The target was small ribosomal subunit protein bS20 from Myxococcia: MANHKSALKRNRQNIKRREANRVLRSGMRTQLKKAREEIQKGGADWKEGEVKAAVRSLAAMAQKGILKRTTASRRISRLMKAANAS

The starting antibody Fv, numbered sequentially along each chain, was: VH: QVQLVQSGGEVKKPGASVKVSCKASGYTFDDYAISWVRQAPGQGLEWMGWIDPLFGFTNYEQKFQGRVTMTTDTSTGTAYMELRSLTSDDTAVYYCARPLDDSYYYYAGGGFGVWGQGTTVTVSS VL: DIQLTQSPDSLAVSLGERATINCKSSQSLRRKKRKVDYLAWYQQKPGQPPKLLIYWASARASGVPDRFSGSGSGTDFTLTISSLQAEDVAVYYCQQGYTFPLTFGGGTKVDIK

Structure prediction before any mutation:
Amino acid sequence: MANHKSALKRNRQNIKRREANRVLRSGMRTQLKKAREEIQKGGADWKEGEVKAAVRSLAAMAQKGILKRTTASRRISRLMKAANAS
Amino acid sequence: QVQLVQSGGEVKKPGASVKVSCKASGYTFDDYAISWVRQAPGQGLEWMGWIDPLFGFTNYEQKFQGRVTMTTDTSTGTAYMELRSLTSDDTAVYYCARPLDDSYYYYAGGGFGVWGQGTTVTVSS
Amino acid sequence: DIQLTQSPDSLAVSLGERATINCKSSQSLRRKKRKVDYLAWYQQKPGQPPKLLIYWASARASGVPDRFSGSGSGTDFTLTISSLQAEDVAVYYCQQGYTFPLTFGGGTKVDIK
Repeated sequence: MANHKSALKRNRQNIKRREANRVLRSGMRTQLKKAREEIQKGGADWKEGEVKAAVRSLAAMAQKGILKRTTASRRISRLMKAANAS
Repeated sequence: QVQLVQSGGEVKKPGASVKVSCKASGYTFDDYAISWVRQAPGQGLEWMGWIDPLFGFTNYEQKFQGRVTMTTDTSTGTAYMELRSLTSDDTAVYYCARPLDDSYYYYAGGGFGVWGQGTTVTVSS
Repeated sequence: DIQLTQSPDSLAVSLGERATINCKSSQSLRRKKRKVDYLAWYQQKPGQPPKLLIYWASARASGVPDRFSGSGSGTDFTLTISSLQAEDVAVYYCQQGYTFPLTFGGGTKVDIK
């Protein structure tokens, strides 16, 4: 009885976590697309606009454990370098 | 060291699909986009699109939009390109390629420093 | 889309002589903030994938002999082989990396004599 209830609870929690992660990943793809478009136009500033929003989103995903911190840091650095080179 | 190794050549009928694989090694797969470039016999090079392995973000050349799907498998470090509704005009060598440096992830950058060996796709008509 | 026009379509050069290949872009390839021209040059031999020679218009890729050099800016670019060797017989392509879609020149075939 207790093992059955624990397994059901664990399964429901896993489903919710996967759904939340899908929403965050989809939002991140949209934000990265907007940031990339801003950079491609030229003159982007990572301290403003869509690039800044993308930097903040990557940092937030790392804080939530959805990305490794080293991955997020590297992606943020690349995003800032790309904006500075635009 | 850094290598891109592609699947073998294929012969297809018009209307079929083809899926080419590109196995990466010698670097962190998630760090670089993979582009696909094709070359018809006796012709120049044509960029088809690219994929971001980490988020699955893609950018397809308009000519292939709707017919091409690029995917990755991060656990094996493999990129895939599927081209549907083949015609004889799709007969070409298909290459996967990786950019020279990682800062080009967010814009079209310099050049492709690493190329796969190519996969010949022949569409018989 | 950015069109790249290479000239000539083919070129025959004696061993040890200079080969010059031109690439003209339909619009500037120079990024404002970095002040770099996003043009690359490739060498392709039969049955092989392209090999990167030059990026950013003038930076030589690792392992590329010094006889290969790139020059130009904005819309007009040149690949120079200062002393043609037998192993340099190939087709050469320019490629812009300024914006998507990425585009290539039509190629220039280089032969001996």

Every structure and binding outcome here was predicted by computation, and none was measured.

Round 1 combined D to T at VH position 31 with W to Y at VH position 50, and the pair matched the start in predicted binding. VH D31 had formed salt bridges with target R74 and R78, whereas the neutral threonine only rested against R74. VH Y50 hydrogen-bonded to target R36, where the tryptophan had packed. A loss and a gain may have cancelled, but neither replacement was tested alone. The start remained the working design.

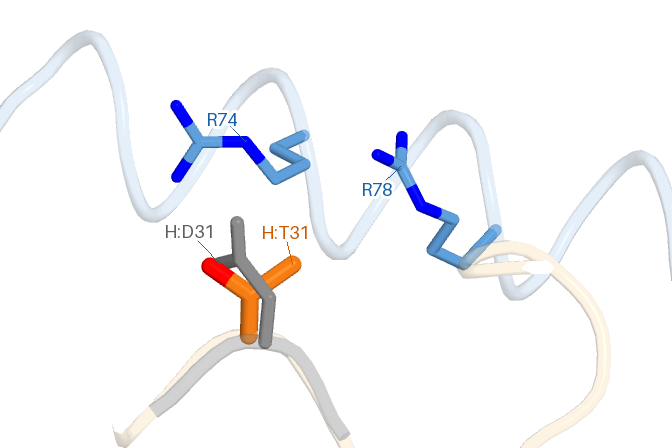
D to T at VH position 31, with the old side chain in gray, the new one in orange, and target R74 and R78 in blue. In every panel, a dashed line is a polar contact in that particular model; only those that persist from model to model count as bonds in the text.

Round 2 changed F to Y at VH position 57, and predicted binding improved. Both rings lay against target K33 and R36. Elsewhere, VH D31 lost its salt bridge to target R78, and VL F100 left target Q40. A hydroxyl may suit such charged neighbours, but the contacts did not explain the gain. This variant became the working design.

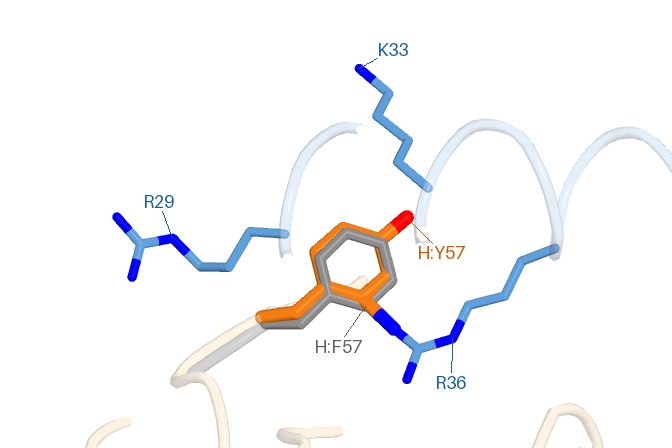
F to Y at VH position 57, beside target R29, K33 and R36.

With L to Q at VH position 54 in round 3, the binder was predicted to fall far below the working design. The leucine had nestled against target L67, T71 and R75, while its backbone hydrogen-bonded to target R25. The variant could not be placed reliably on the target, so its contacts were unknown. Plausibly, a polar amide was a poor fit for this partly nonpolar patch. Leucine stayed.

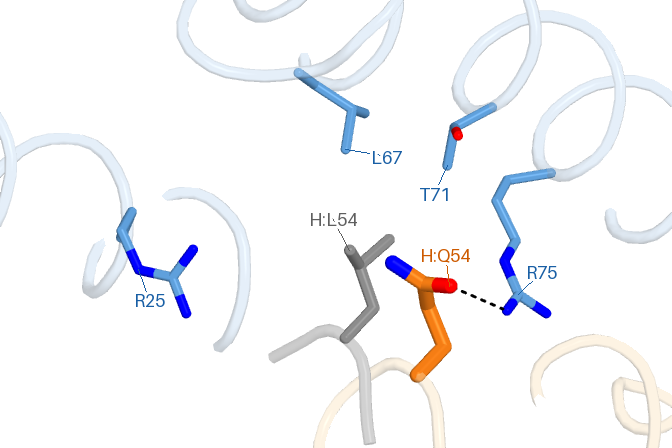
L to Q at VH position 54, with target R25, L67, T71 and R75.

Round 4 tried L to V at the same VH position, and the computed verdict was neutral. Of the leucine's partners, the shorter valine reached only target R75, though VH S103 and Y106 gained contact with target R78. Set beside glutamine, this suggested that nonpolar character mattered more here than full reach. The working design was unchanged.

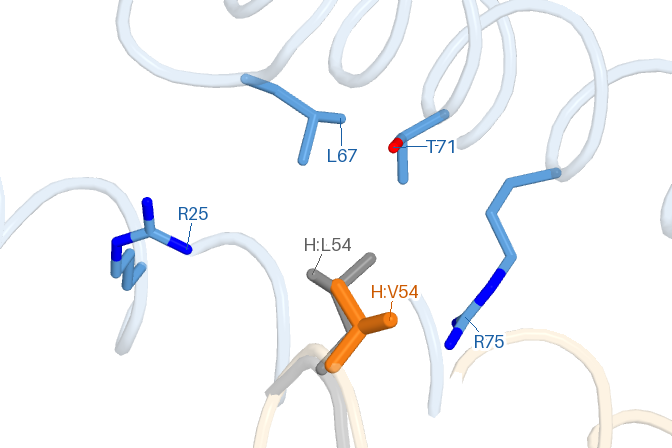
L to V at VH position 54, with target R25, L67, T71 and R75.

In round 5, with D to K at VH position 31 and K to Q at VL position 33, modelled binding was about the same as the working design's. Reversing the charge at VH 31 removed the salt bridge to target R74, but neighbouring VH D30 took it up, and VH D52 switched from target R75 to R78. VL Q33 still bonded to the backbone of target A44, and traded the bond to A83 for a backbone link with S86. Such exchanges may have cushioned both replacements. Neither was kept.

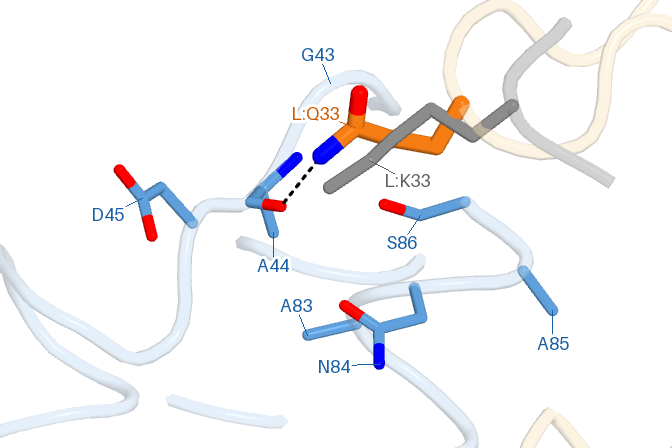
K to Q at VL position 33, near target G43 to D45 and A83 to S86.

Round 6, Y to K at VH position 104, underperformed the working design by a wide predicted margin. The tyrosine had only grazed target K81 and A82, yet the variant yielded no trustworthy bound structure. Such light contact did not account for the loss. The ring may have supported the shape of CDR-H3, or the lysine may have been repelled by target K81. The replacement was dropped.

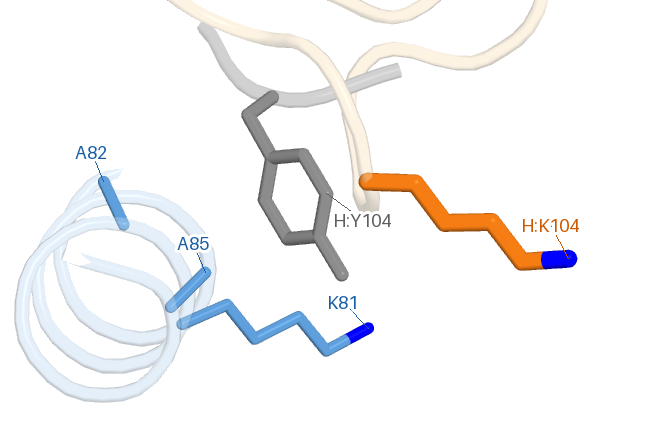
Y to K at VH position 104, with the variant overlaid on the earlier pose near target K81, A82 and A85.

Round 7 changed D to Q at VH position 52, and predicted binding was severely impaired. The aspartate had formed a salt bridge with target R75, and with glutamine the binder's placement was uncertain. Glutamine can hydrogen-bond, but it is longer and uncharged, so a compact acid facing the target's arginines probably mattered. VH D52 was retained.

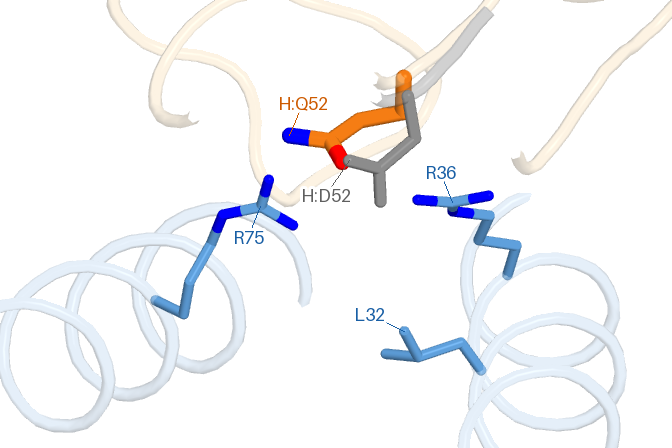
D to Q at VH position 52, with the variant overlaid on the earlier pose near target L32, R36 and R75.

With R to I at VL position 34 in round 8, the binder appeared to match the working design in the prediction. Isoleucine lay against target A85 as arginine had, while some packing elsewhere lapsed, including that of VL R31 on target S86. The positive charge thus seemed dispensable, but a nonpolar substitute offered no advantage and was not adopted.

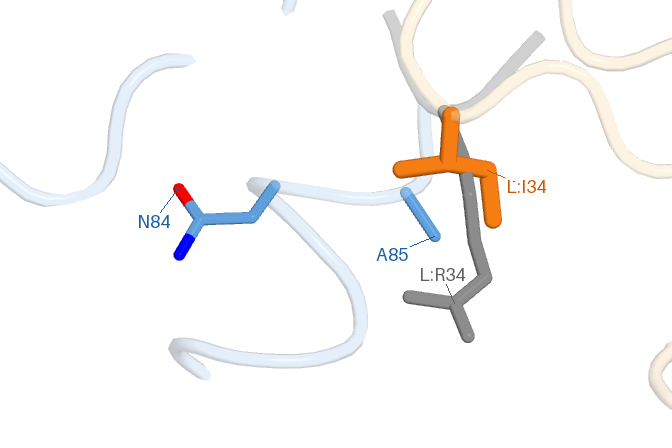
R to I at VL position 34, beside target N84 and A85.

Round 9 tested R to S at VL position 34, and the computed verdict was a gain. Serine preserved the packing on target A85 and added hydrogen bonds to that residue's backbone, from both its own backbone and its side chain. A small residue bearing a hydroxyl probably let CDR-L1 engage the end of the target helix in a way that arginine and isoleucine had not. VL S34 joined the working design.

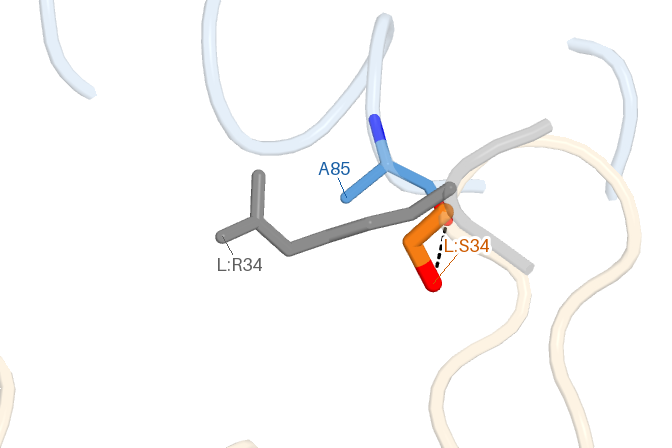
R to S at VL position 34, beside target A85.

In round 10, with F to Y at VH position 55, predicted binding was weaker than the working design's. The phenylalanine had occupied a hydrophobic pocket lined by target M28, L32, L58, M61 and L67. Tyrosine gained packing on target R29 but lost M61 and L67. Burying a hydroxyl without a partner is costly, which may be why the replacement that helped at VH 57 hurt here. VH F55 stayed.

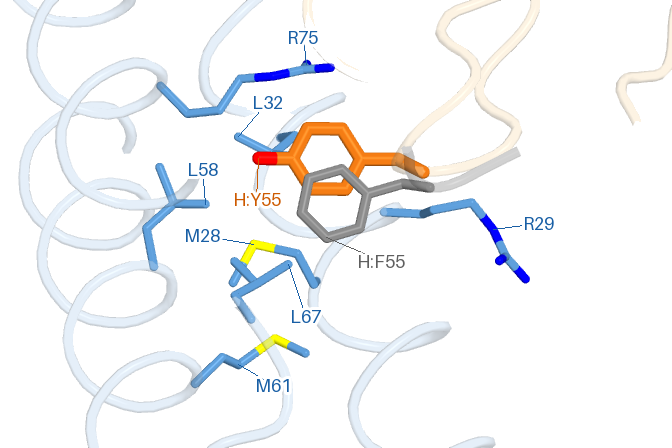
F to Y at VH position 55, among target M28, R29, L32, L58, M61, L67 and R75.

Round 11 paired D to W at VH position 102 with Y to M at VH position 107, and the set equalled the working design in modelled binding. Tryptophan gave up the salt bridge to target R78 and instead lay along R78 and K81. Methionine extended the tyrosine's contact with target A82 to I39, A85 and S86. Broader packing may have offset the missing charge pair, although the individual effects could not be separated. Neither was carried forward.

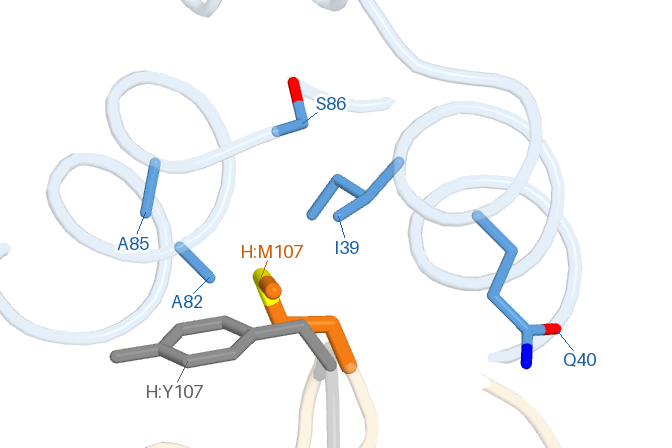
Y to M at VH position 107, with target I39, Q40, A82, A85 and S86.

Round 12 changed L to G at VH position 54 and Y to G at VH position 107, and predicted binding declined. VH G54 merely brushed target R75, leaving L67 and T71, and VH G107 had no lasting contact where the tyrosine had met target A82. The backbone pairing of VL S34 with target A85 also disappeared. Glycine removes packing surface and loosens loops, so either replacement could have contributed. Both were discarded.

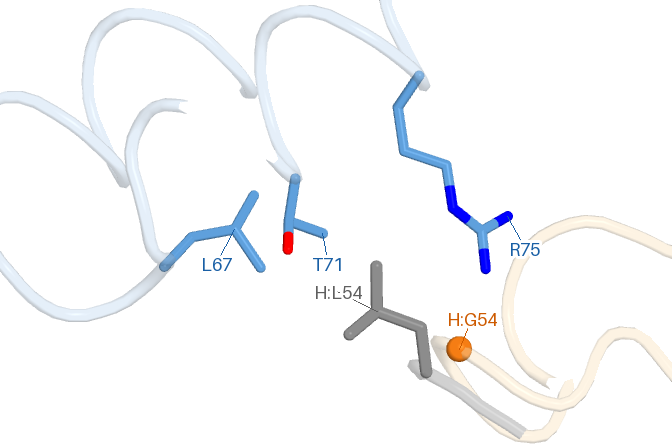
L to G at VH position 54, with target L67, T71 and R75.

With K to R at VL position 33 in round 13, the binder was expected to perform about as well as the working design. Arginine preserved the lysine's packing and its hydrogen bonds to the backbone of target A44 and A83, and also bonded to G43. However, VL S34 lost a hydrogen bond to target A85, perhaps evening the balance. Lysine remained.

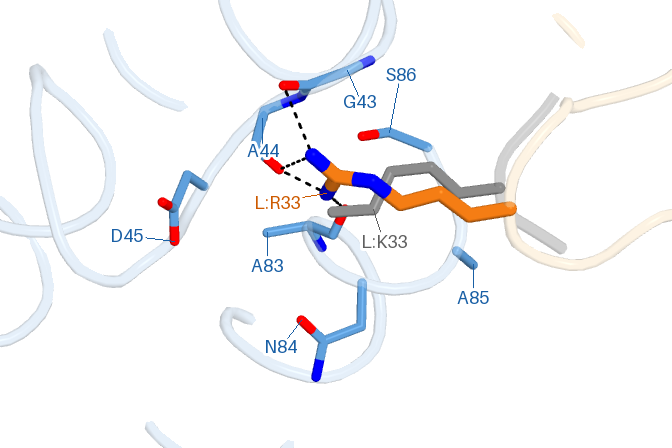
K to R at VL position 33, near target G43 to D45 and A83 to S86.

Round 14 tried K to S at VL position 32, with a neutral predicted result. Both side chains only skimmed target S86, which suggested a peripheral position. The backbone pairing between VL S34 and target A85 was lost without evident cost. The working design stood.

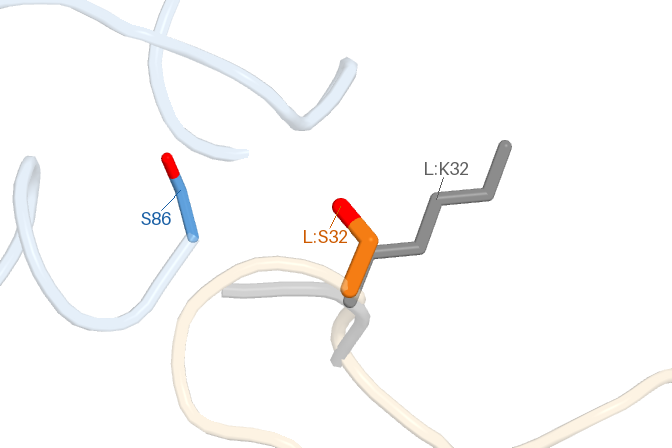
K to S at VL position 32, beside target S86.

In round 15, with Y to S at VH position 57 and Y to F at VH position 105, predicted binding was stronger than the working design's. By then VH Y57 lay against target R29 and K33, and serine kept only R29. VH Y105 had been making just a glancing contact with target R36, whereas phenylalanine settled against target R75. An aromatic ring can pack well along an arginine, but neither replacement was isolated, so the gain belonged to the pair. Both entered the working design.

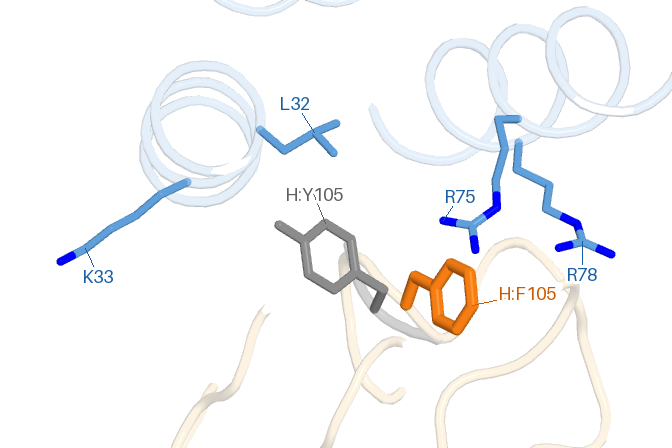
Y to F at VH position 105, with target L32, K33, R75 and R78.

Round 16 combined S to T at VH position 103 with S to R at VL position 34, and the set fell far short of the working design in predicted binding. Threonine lost the serine's faint contacts with target R78, K81 and A82. The restored arginine bonded to the backbone of target A83 and N84 instead of A85. The binder also shifted on the target, separating VH D52 from target R75 and VH W50 from target R36. Undoing round 9 probably contributed, but arginine had been tolerated earlier, so the threonine or the combination may have deepened the loss. Neither was kept.

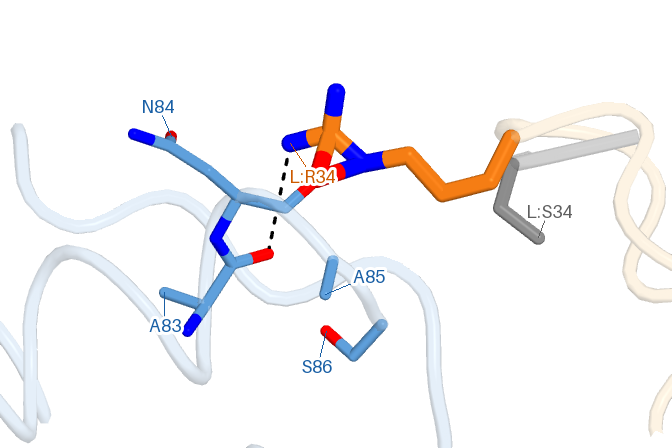
S to R at VL position 34, with the old binder overlaid on the new pose near target A83 to S86.

The best design came from round 15, carried VH S57, VH F105 and VL S34, and was predicted to bind far better than the start: VH: QVQLVQSGGEVKKPGASVKVSCKASGYTFDDYAISWVRQAPGQGLEWMGWIDPLFGSTNYEQKFQGRVTMTTDTSTGTAYMELRSLTSDDTAVYYCARPLDDSYFYYAGGGFGVWGQGTTVTVSS VL: DIQLTQSPDSLAVSLGERATINCKSSQSLRRKKSKVDYLAWYQQKPGQPPKLLIYWASARASGVPDRFSGSGSGTDFTLTISSLQAEDVAVYYCQQGYTFPLTFGGGTKVDIK

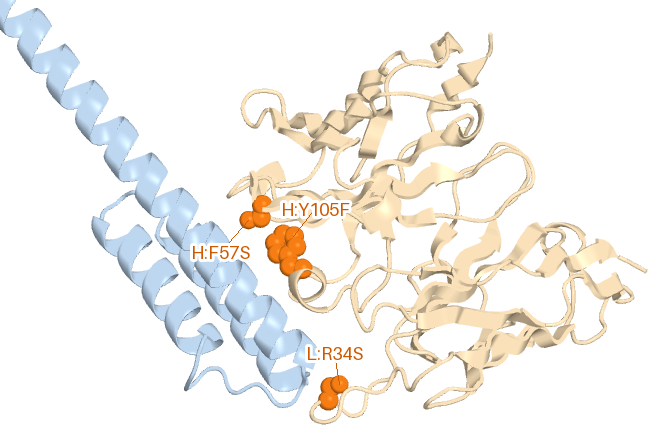
The whole final complex, with the target in pale blue, the binder in pale orange, and side chains that differ from the start as orange spheres.

For this target, the predictions favored a nonpolar anchor flanked by acids. The anchor was phenylalanine at VH 55, in the pocket formed by target M28, L32, L58, M61 and L67, with leucine or valine beside it at VH 54. Aspartate at VH 52, facing target R75, appeared to be the key acid, while those at VH 31 and 102 could be exchanged, at least alongside other replacements. In CDR-H3, the favored design kept tyrosine at VH 104, laid VH Y106 and Y107 against target I39 and A82, and combined phenylalanine at VH 105 with serine at VH 57 in CDR-H2.

At the end of the target's last helix, the predictions favored hydrogen bonds to backbone, from a small serine at VL 34 and a long donor such as lysine or arginine at VL 33. They argued against polar groups at VH 54 and 55, glutamine at VH 52, lysine at VH 104, glycines at both VH 54 and 107, and threonine at VH 103 together with arginine at VL 34.